Biochemist: A lone tyrosine sits among the leucines, valines and charged residues of this helical site on FliT, a flagellar protein from Enterobacteriaceae. How does a 75-residue minibinder fare against it?

The target sequence is: MAETIPLYYRELLEMNQAMLDMARQERWDDFVEIASRYVIQKQDILNNSTDALSASEKEELKVLLKQLLDNEAEITRNLRARLDTLKQNLSSIHRGARCSQLYTRHQAPSLH

The starting binder is: QKAKEKNIKKFIKVLKFFIKFAKSSFQEAIKFLEEELKKAKKKAKKGKSGKAEEEVQELEELLEEIKAQLKAFSQ

The predicted pose of the binder on its target:
Amino acid sequence: MAETIPLYYRELLEMNQAMLDMARQERWDDFVEIASRYVIQKQDILNNSTDALSASEKEELKVLLKQLLDNEAEITRNLRARLDTLKQNLSSIHRGARCSQLYTRHQAPSLH
Amino acid sequence: QKAKEKNIKKFIKVLKFFIKFAKSSFQEAIKFLEEELKKAKKKAKKGKSGKAEEEVQELEELLEEIKAQLKAFSQ
Repeated sequence: MAETIPLYYRELLEMNQAMLDMARQERWDDFVEIASRYVIQKQDILNNSTDALSASEKEELKVLLKQLLDNEAEITRNLRARLDTLKQNLSSIHRGARCSQLYTRHQAPSLH
Repeated sequence: QKAKEKNIKKFIKVLKFFIKFAKSSFQEAIKFLEEELKKAKKKAKKGKSGKAEEEVQELEELLEEIKAQLKAFSQ
């Protein structure tokens, strides 16, 4: 049954599931490493196989598509939470909190 | 450090890109399934096939679910 879908569709689902696991575990460095490959590979597959050939293959594609989309939705929910954290971290750095720390370290003469 | 701030910005860019990609994935899936629905409706009307009518119902249910998920994306 799985052999009626081209092998690269199966590889796409494996990357998709791995990315979901990484998002759930907050392993964002690992996520970023694979995410680019996933996007490129998915776009290549969909662009090159738009003439879905058999009714059986189209039916398997519908099932695959639903699974990919369900996982992508959950990934996105986790990504938004992470993005909020990163934006706050960047804002703190940008406000000059780092500069303030540097000046405090260099100009903390009262203790000496 | 300046290098660490640049890495955070690059990281944010990749994650934002994935969110845009995921949203477009839903839009492309809807487009594909609406074309398949159109074909299934033609078969059902032409042949009075119970199998074609079941396919129409299945596609409508799948489309409804995916469209609902797309709406939730702005959350």

Structural biologist: Every structure and outcome here is a computational prediction, and none has been measured. Swaps are always in the binder, whose second and third helices cover most of the site.

Biochemist: What about Phe21 to Thr in the second helix, with Phe73 to Trp in the third?

Structural biologist: The pair is predicted to be harmful. Thr21 gains a backbone hydrogen bond with target Lys42 but loses Tyr38, while Trp73 keeps only target Thr76. Lost packing may be the cost.

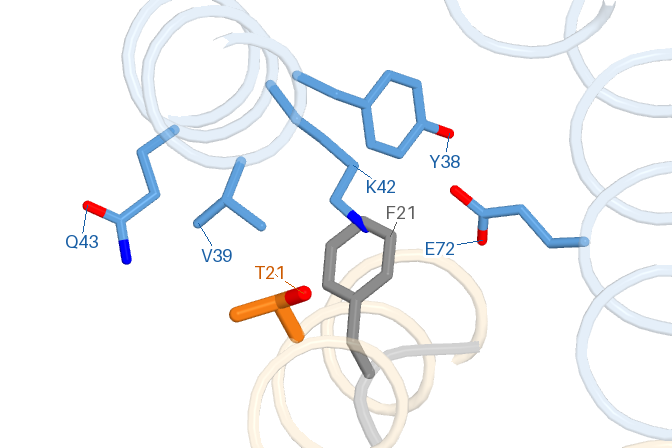
Phe21 to Thr near target Tyr38, Val39 and Lys42, with the old side chain gray, the new one orange and target residues blue. Here and below, any dashes link polar atoms that lie close in one sampled model; a bond that most other predictions lack is treated as absent in the text.

Biochemist: Phe11 to Arg and Lys16 to Asn, early in the second helix?

Structural biologist: These are predicted to be harmless, with no gain. Arg11 gives up packing on target Trp28, Val32 and Leu86 and nears the like-charged Arg82. Asn16 removes a repulsion with target Lys87, perhaps compensating.

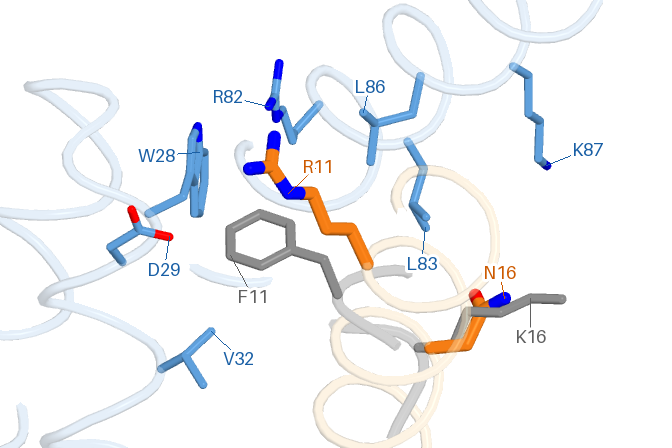
Phe11 to Arg and Lys16 to Asn near target Trp28, Arg82 and Lys87.

Biochemist: Phe21 to Ser, with Gln69 to Ile?

Structural biologist: Harmless is the prediction, so the starting design stays. Ser21 trades packing on target Tyr38 for hydrogen bonding with Lys42. In the third helix, Ile69 loses the hydrogen bond to target Asp70.

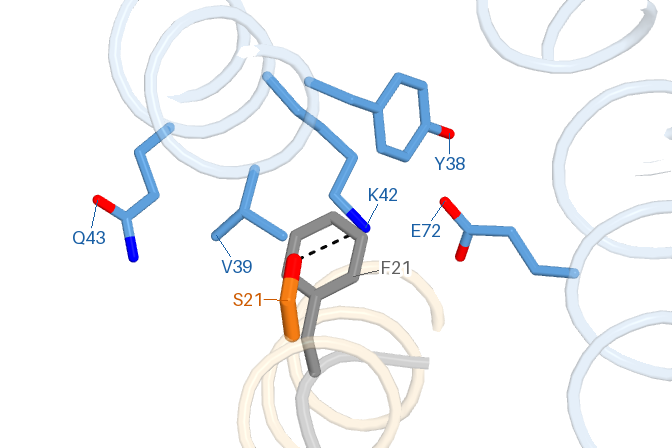
Phe21 to Ser beside target Tyr38, Val39 and Lys42.

Biochemist: Phe18 to Asn and Phe73 to Tyr?

Structural biologist: This candidate is predicted to be very harmful. Phe18 fills a hydrophobic pocket of target Met19, Phe31, Tyr38, Val39, Ile75 and Leu79, which small, polar Asn hardly reaches. That probably outweighs Tyr73's new hydrogen bonds to target Glu72 and Thr76.

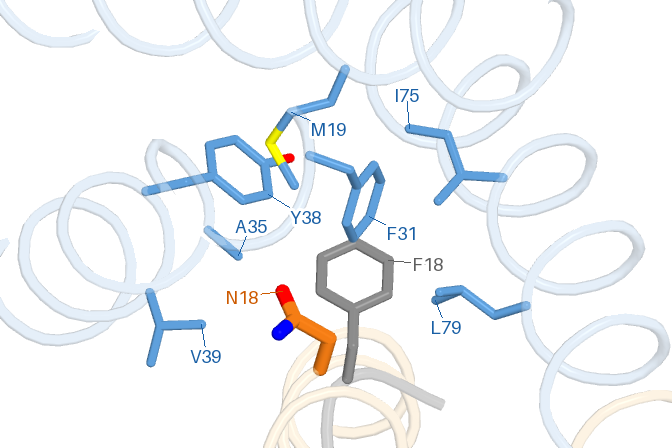
Phe18 to Asn among target Met19, Phe31, Tyr38 and Leu79.

Biochemist: Ile8 to Pro, Phe21 to Ser, Glu28 to Ser and Leu33 to Phe, all along the second helix?

Structural biologist: Together they are predicted to be helpful, and this becomes the current lead. The larger Phe33 packs against target Lys62 and Leu65, and Ser21 hydrogen-bonds with Lys42. Pro8 lets go of target Leu86 and Leu90, while Ser28 makes no lasting contact. No single swap can take the credit.

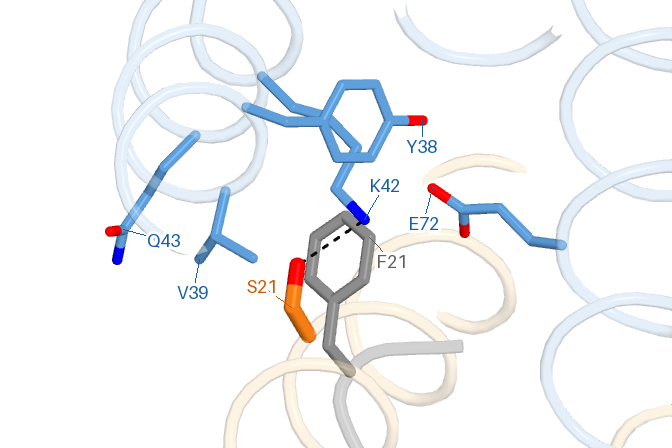
Phe21 to Ser near target Val39, Lys42 and Glu72.

Biochemist: Ile12 to Tyr, Ser21 to Val, Glu55 to Thr and Glu65 to Tyr?

Structural biologist: They are predicted to be strongly harmful. Tyr12 keeps target Leu83 and Leu86, but Val21 loses the hydrogen bonds with Lys42. The third helix forfeits salt bridges to target Lys62 and Lys66, which Tyr65's bond to Asp70 apparently cannot replace.

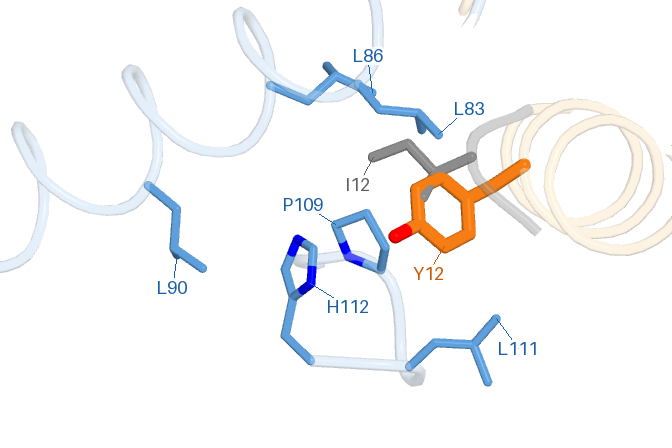
Ile12 to Tyr beside target Leu83, Leu86 and Leu90.

Biochemist: Ala22 to Arg, Ser25 to Met, Phe33 to His and Gln69 to Trp?

Structural biologist: The set is predicted to be very harmful. Arg22 gains a salt bridge to target Glu72, and Met25 and Trp69 add packing. However, Ser25's hydrogen bonds to target Lys42 and Glu72 vanish, and His33 loses Lys62. The added bulk may unsettle the helix, since binder Ile12 also slips off the target.

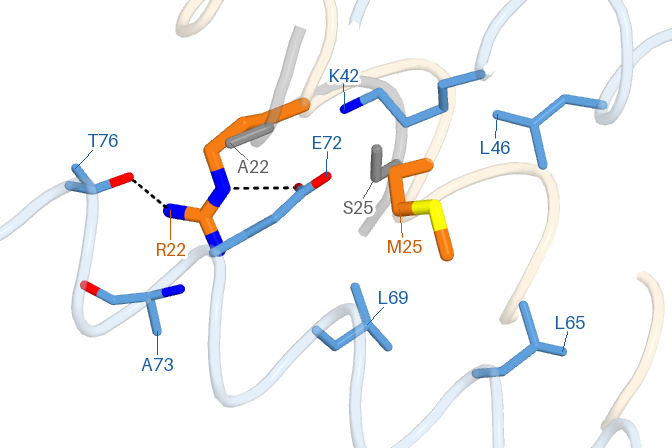
Ser25 to Met and Ala22 to Arg near target Lys42, Leu69 and Glu72.

Biochemist: Phe11 to Val and Phe33 to Arg, plus Ser74 to Asp and Gln75 to Tyr at the tail?

Structural biologist: These too are predicted to be very harmful. Val11 loses target Trp28, while Arg33 loses Leu65 and puts positive charge beside Lys62, a plausible penalty. The tail's added contacts with target Arg80 don't rescue it.

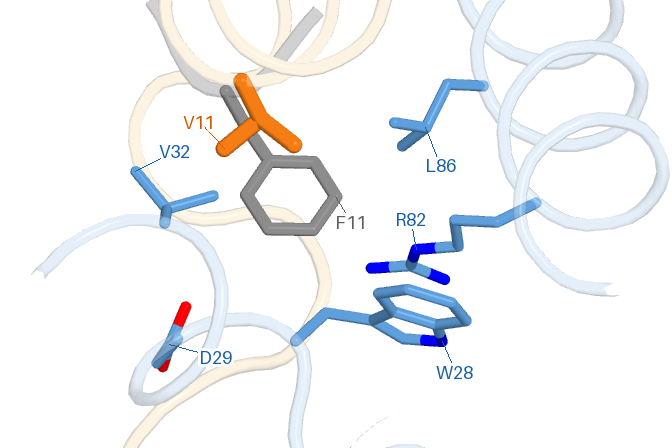
Phe11 to Val near target Trp28, Val32 and Leu86.

Biochemist: Lys16 to Asn, Ser21 to Pro, Phe33 to Ser and Glu55 to Phe?

Structural biologist: The combination is predicted to be severely harmful. No reliable binding arrangement emerges, so the new contacts are unknown. Proline could disrupt the helix where Ser21 meets target Lys42.

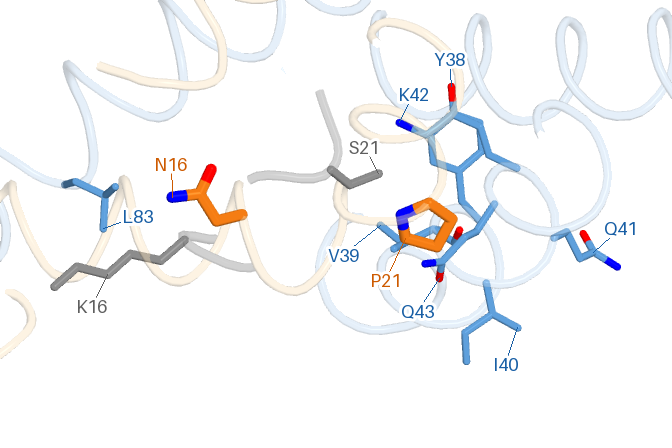
Ser21 to Pro and Lys16 to Asn, laid onto the earlier design's pose, near target Val39, Lys42 and Leu83.

Biochemist: Phe33 back to Leu, with Glu55 to Met, Ile66 to Val and Ala72 to Lys?

Structural biologist: That is predicted to be harmful. Leu33 no longer reaches target Leu65, and neutral Met55 loses the salt bridge to Lys62; either could contribute. Val66 still packs on target Leu69, and Lys72 finds no partner.

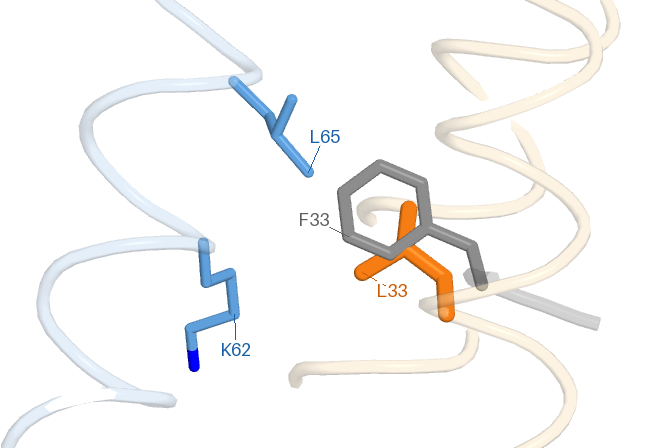
Phe33 to Leu beside target Lys62 and Leu65.

Biochemist: Lys4 to Arg, Phe11 to Met, Phe32 to Asp and Leu62 to Ile?

Structural biologist: They are predicted to be harmless, though no improvement. Flexible Met11 preserves packing on target Trp28, Val32 and Leu86, and Arg4 and Ile62 change little. Asp32 abandons target Thr50, Leu61, Lys62 and Leu65, and the contacts don't explain why that is tolerated.

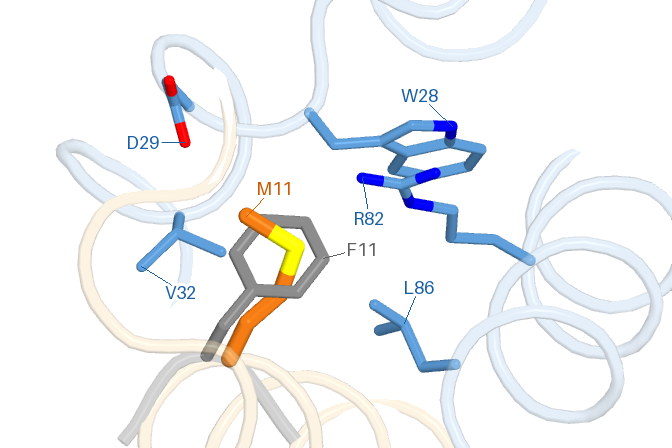
Phe11 to Met near target Trp28, Val32 and Leu86.

Biochemist: Ile19 to Trp and Phe33 to Glu?

Structural biologist: This pair is predicted to be very harmful. Despite its size, Trp19 only grazes target Thr76 and Leu79, where Ile packs well, suggesting a poor fit. Glu33 loses target Lys62 and Leu65 without forming a salt bridge.

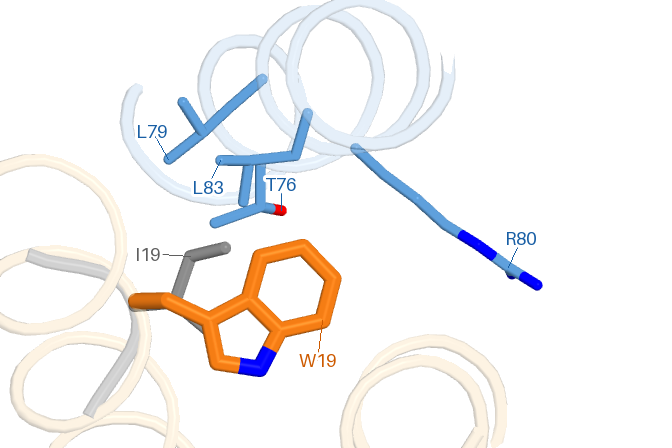
Ile19 to Trp near target Thr76, Leu79 and Arg80.

Biochemist: Ala29 to Arg and Glu36 to Asp?

Structural biologist: The prediction is severely harmful, with no dependable placement of the binder. Ala29 rests against target Leu69, where a long, charged side chain may not fit. The shorter Asp36 might also miss Glu36's salt-bridge partner, target Lys58.

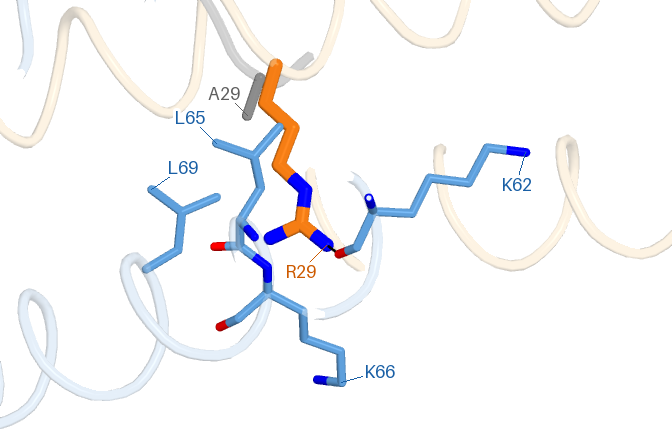
Ala29 to Arg near target Leu65, Lys66 and Leu69.

Biochemist: Lys4 to Arg, Phe33 to Leu, Leu59 to Ile and Glu65 to Phe?

Structural biologist: These are predicted to be strongly harmful. In the first helix, Arg4 gains a salt bridge to target Asp29, but Phe65 loses the one to Lys66. Leu33 drops target Leu65 and Ile59 withdraws from Lys62, so that whole patch probably loosens.

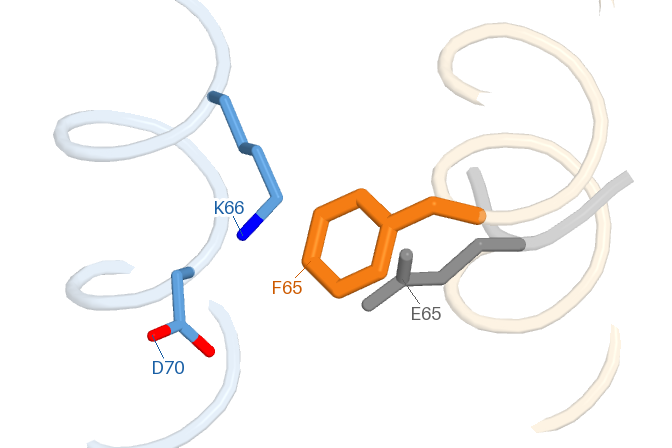
Glu65 to Phe between target Lys66 and Asp70.

Biochemist: Phe33 to Gln and Phe73 to Leu?

Structural biologist: Taken together, they are predicted to be harmless, leaving the current lead in place. Gln33 still packs on target Lys62, and Leu73 keeps Thr76 and the backbone hydrogen bond with Arg80. Neither ring appears indispensable.

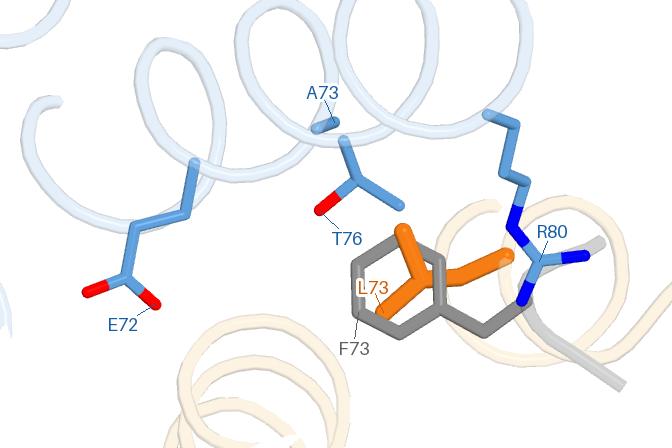
Phe73 to Leu near target Ala73, Thr76 and Arg80.

Biochemist: Phe17 to Tyr, Ala29 to Pro, Glu36 to Asp and Ile66 to Gln?

Structural biologist: This candidate is predicted to be severely harmful, and its position on the target is uncertain. Binder Ala29 and Ile66 both pack on target Leu69, so a helix-breaking proline and a polar glutamine could undermine the same spot.

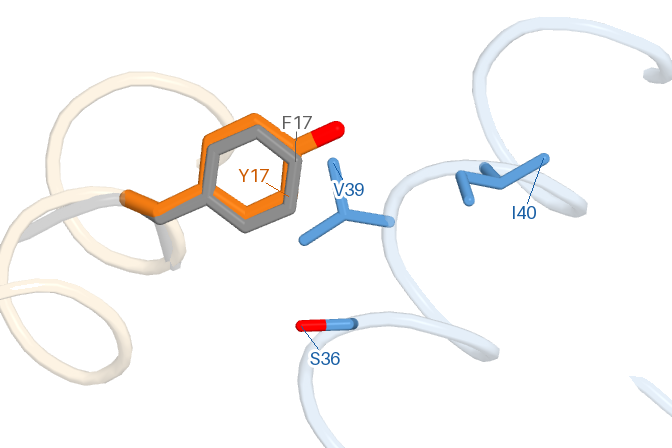
Phe17 to Tyr near target Ser36, Val39 and Ile40.

Biochemist: Val14 to Phe and Phe18 to Trp, a turn apart in the second helix?

Structural biologist: The pair is predicted to be helpful and becomes the current lead. Val14 touches only target Val32, whereas Phe14 also reaches Phe31, Ala35 and Leu79. Trp18 gives up target Phe31 but stays against Met19, Tyr38 and Ile75, adding a hydrogen bond to Thr76. Binder Phe11 shifts toward target Leu79, Arg82 and Leu83. The rings seem to fill the pocket better together.

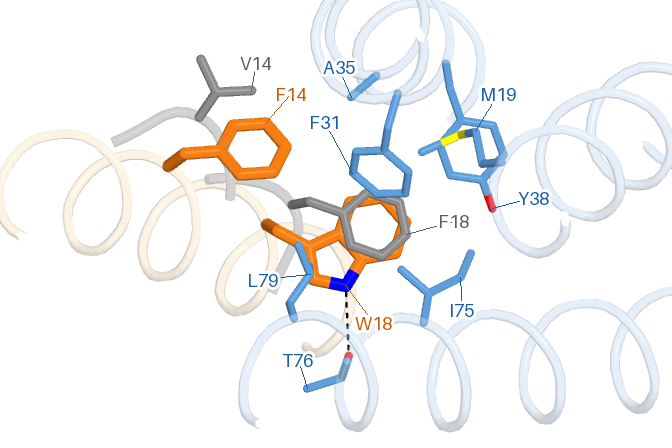
Phe18 to Trp and Val14 to Phe among target Met19, Phe31, Tyr38, Thr76 and Leu79.

Biochemist: Glu5 to Ser and Ala52 to Thr?

Structural biologist: They are predicted to be harmless, and the current lead stands. In the first helix, Ser5 gains packing on target Trp28 and hydrogen bonds with Asp29 and Arg82, while Thr52 stays clear of the target. The new contacts bring no evident benefit.

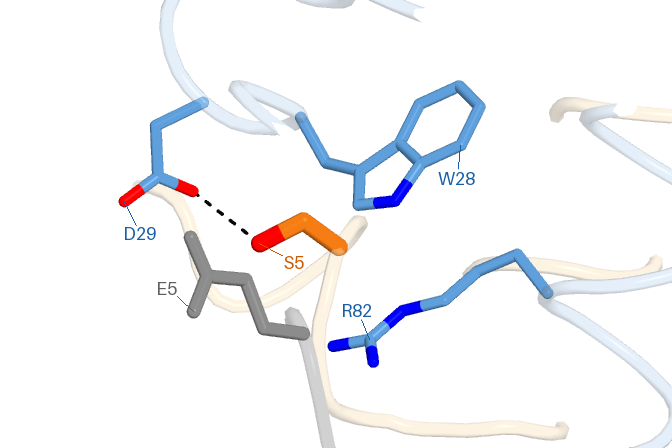
Glu5 to Ser near target Trp28, Asp29 and Arg82.

Biochemist: Which design is best overall?

Structural biologist: The one carrying Pro8, Phe14, Trp18, Ser21, Ser28 and Phe33. It is predicted to be far better than the start, with a confidently modelled interface.

Its sequence is: QKAKEKNPKKFIKFLKFWIKSAKSSFQSAIKFFEEELKKAKKKAKKGKSGKAEEEVQELEELLEEIKAQLKAFSQ

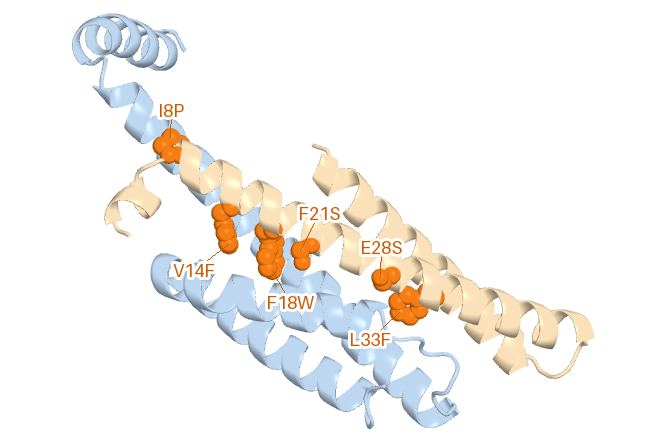
The whole final complex, with the target pale blue, the binder pale orange and side chains that differ from the start as orange spheres.

Biochemist: So what does FliT want from a binder?

Structural biologist: The predictions favor large aromatics at binder positions 14 and 18, filling the pocket around target Phe31, Tyr38 and Leu79, with Ile19 alongside. Serines at binder 21 and 25 suit target Lys42, and Ala29 and Ile66 fit against target Leu69. Phe33 covers target Lys62 and Leu65, though Gln is tolerated. Binder glutamates 36, 55 and 65 complement target Lys58, Lys62 and Lys66.

Because the swaps come in groups, the cautions are inferences. The predictions favor avoiding a small polar residue at binder 18, extra bulk at 19, 22, 25 or 29, charge at 33, proline in the middle of the second helix, and loss of the glutamates facing the target's lysines.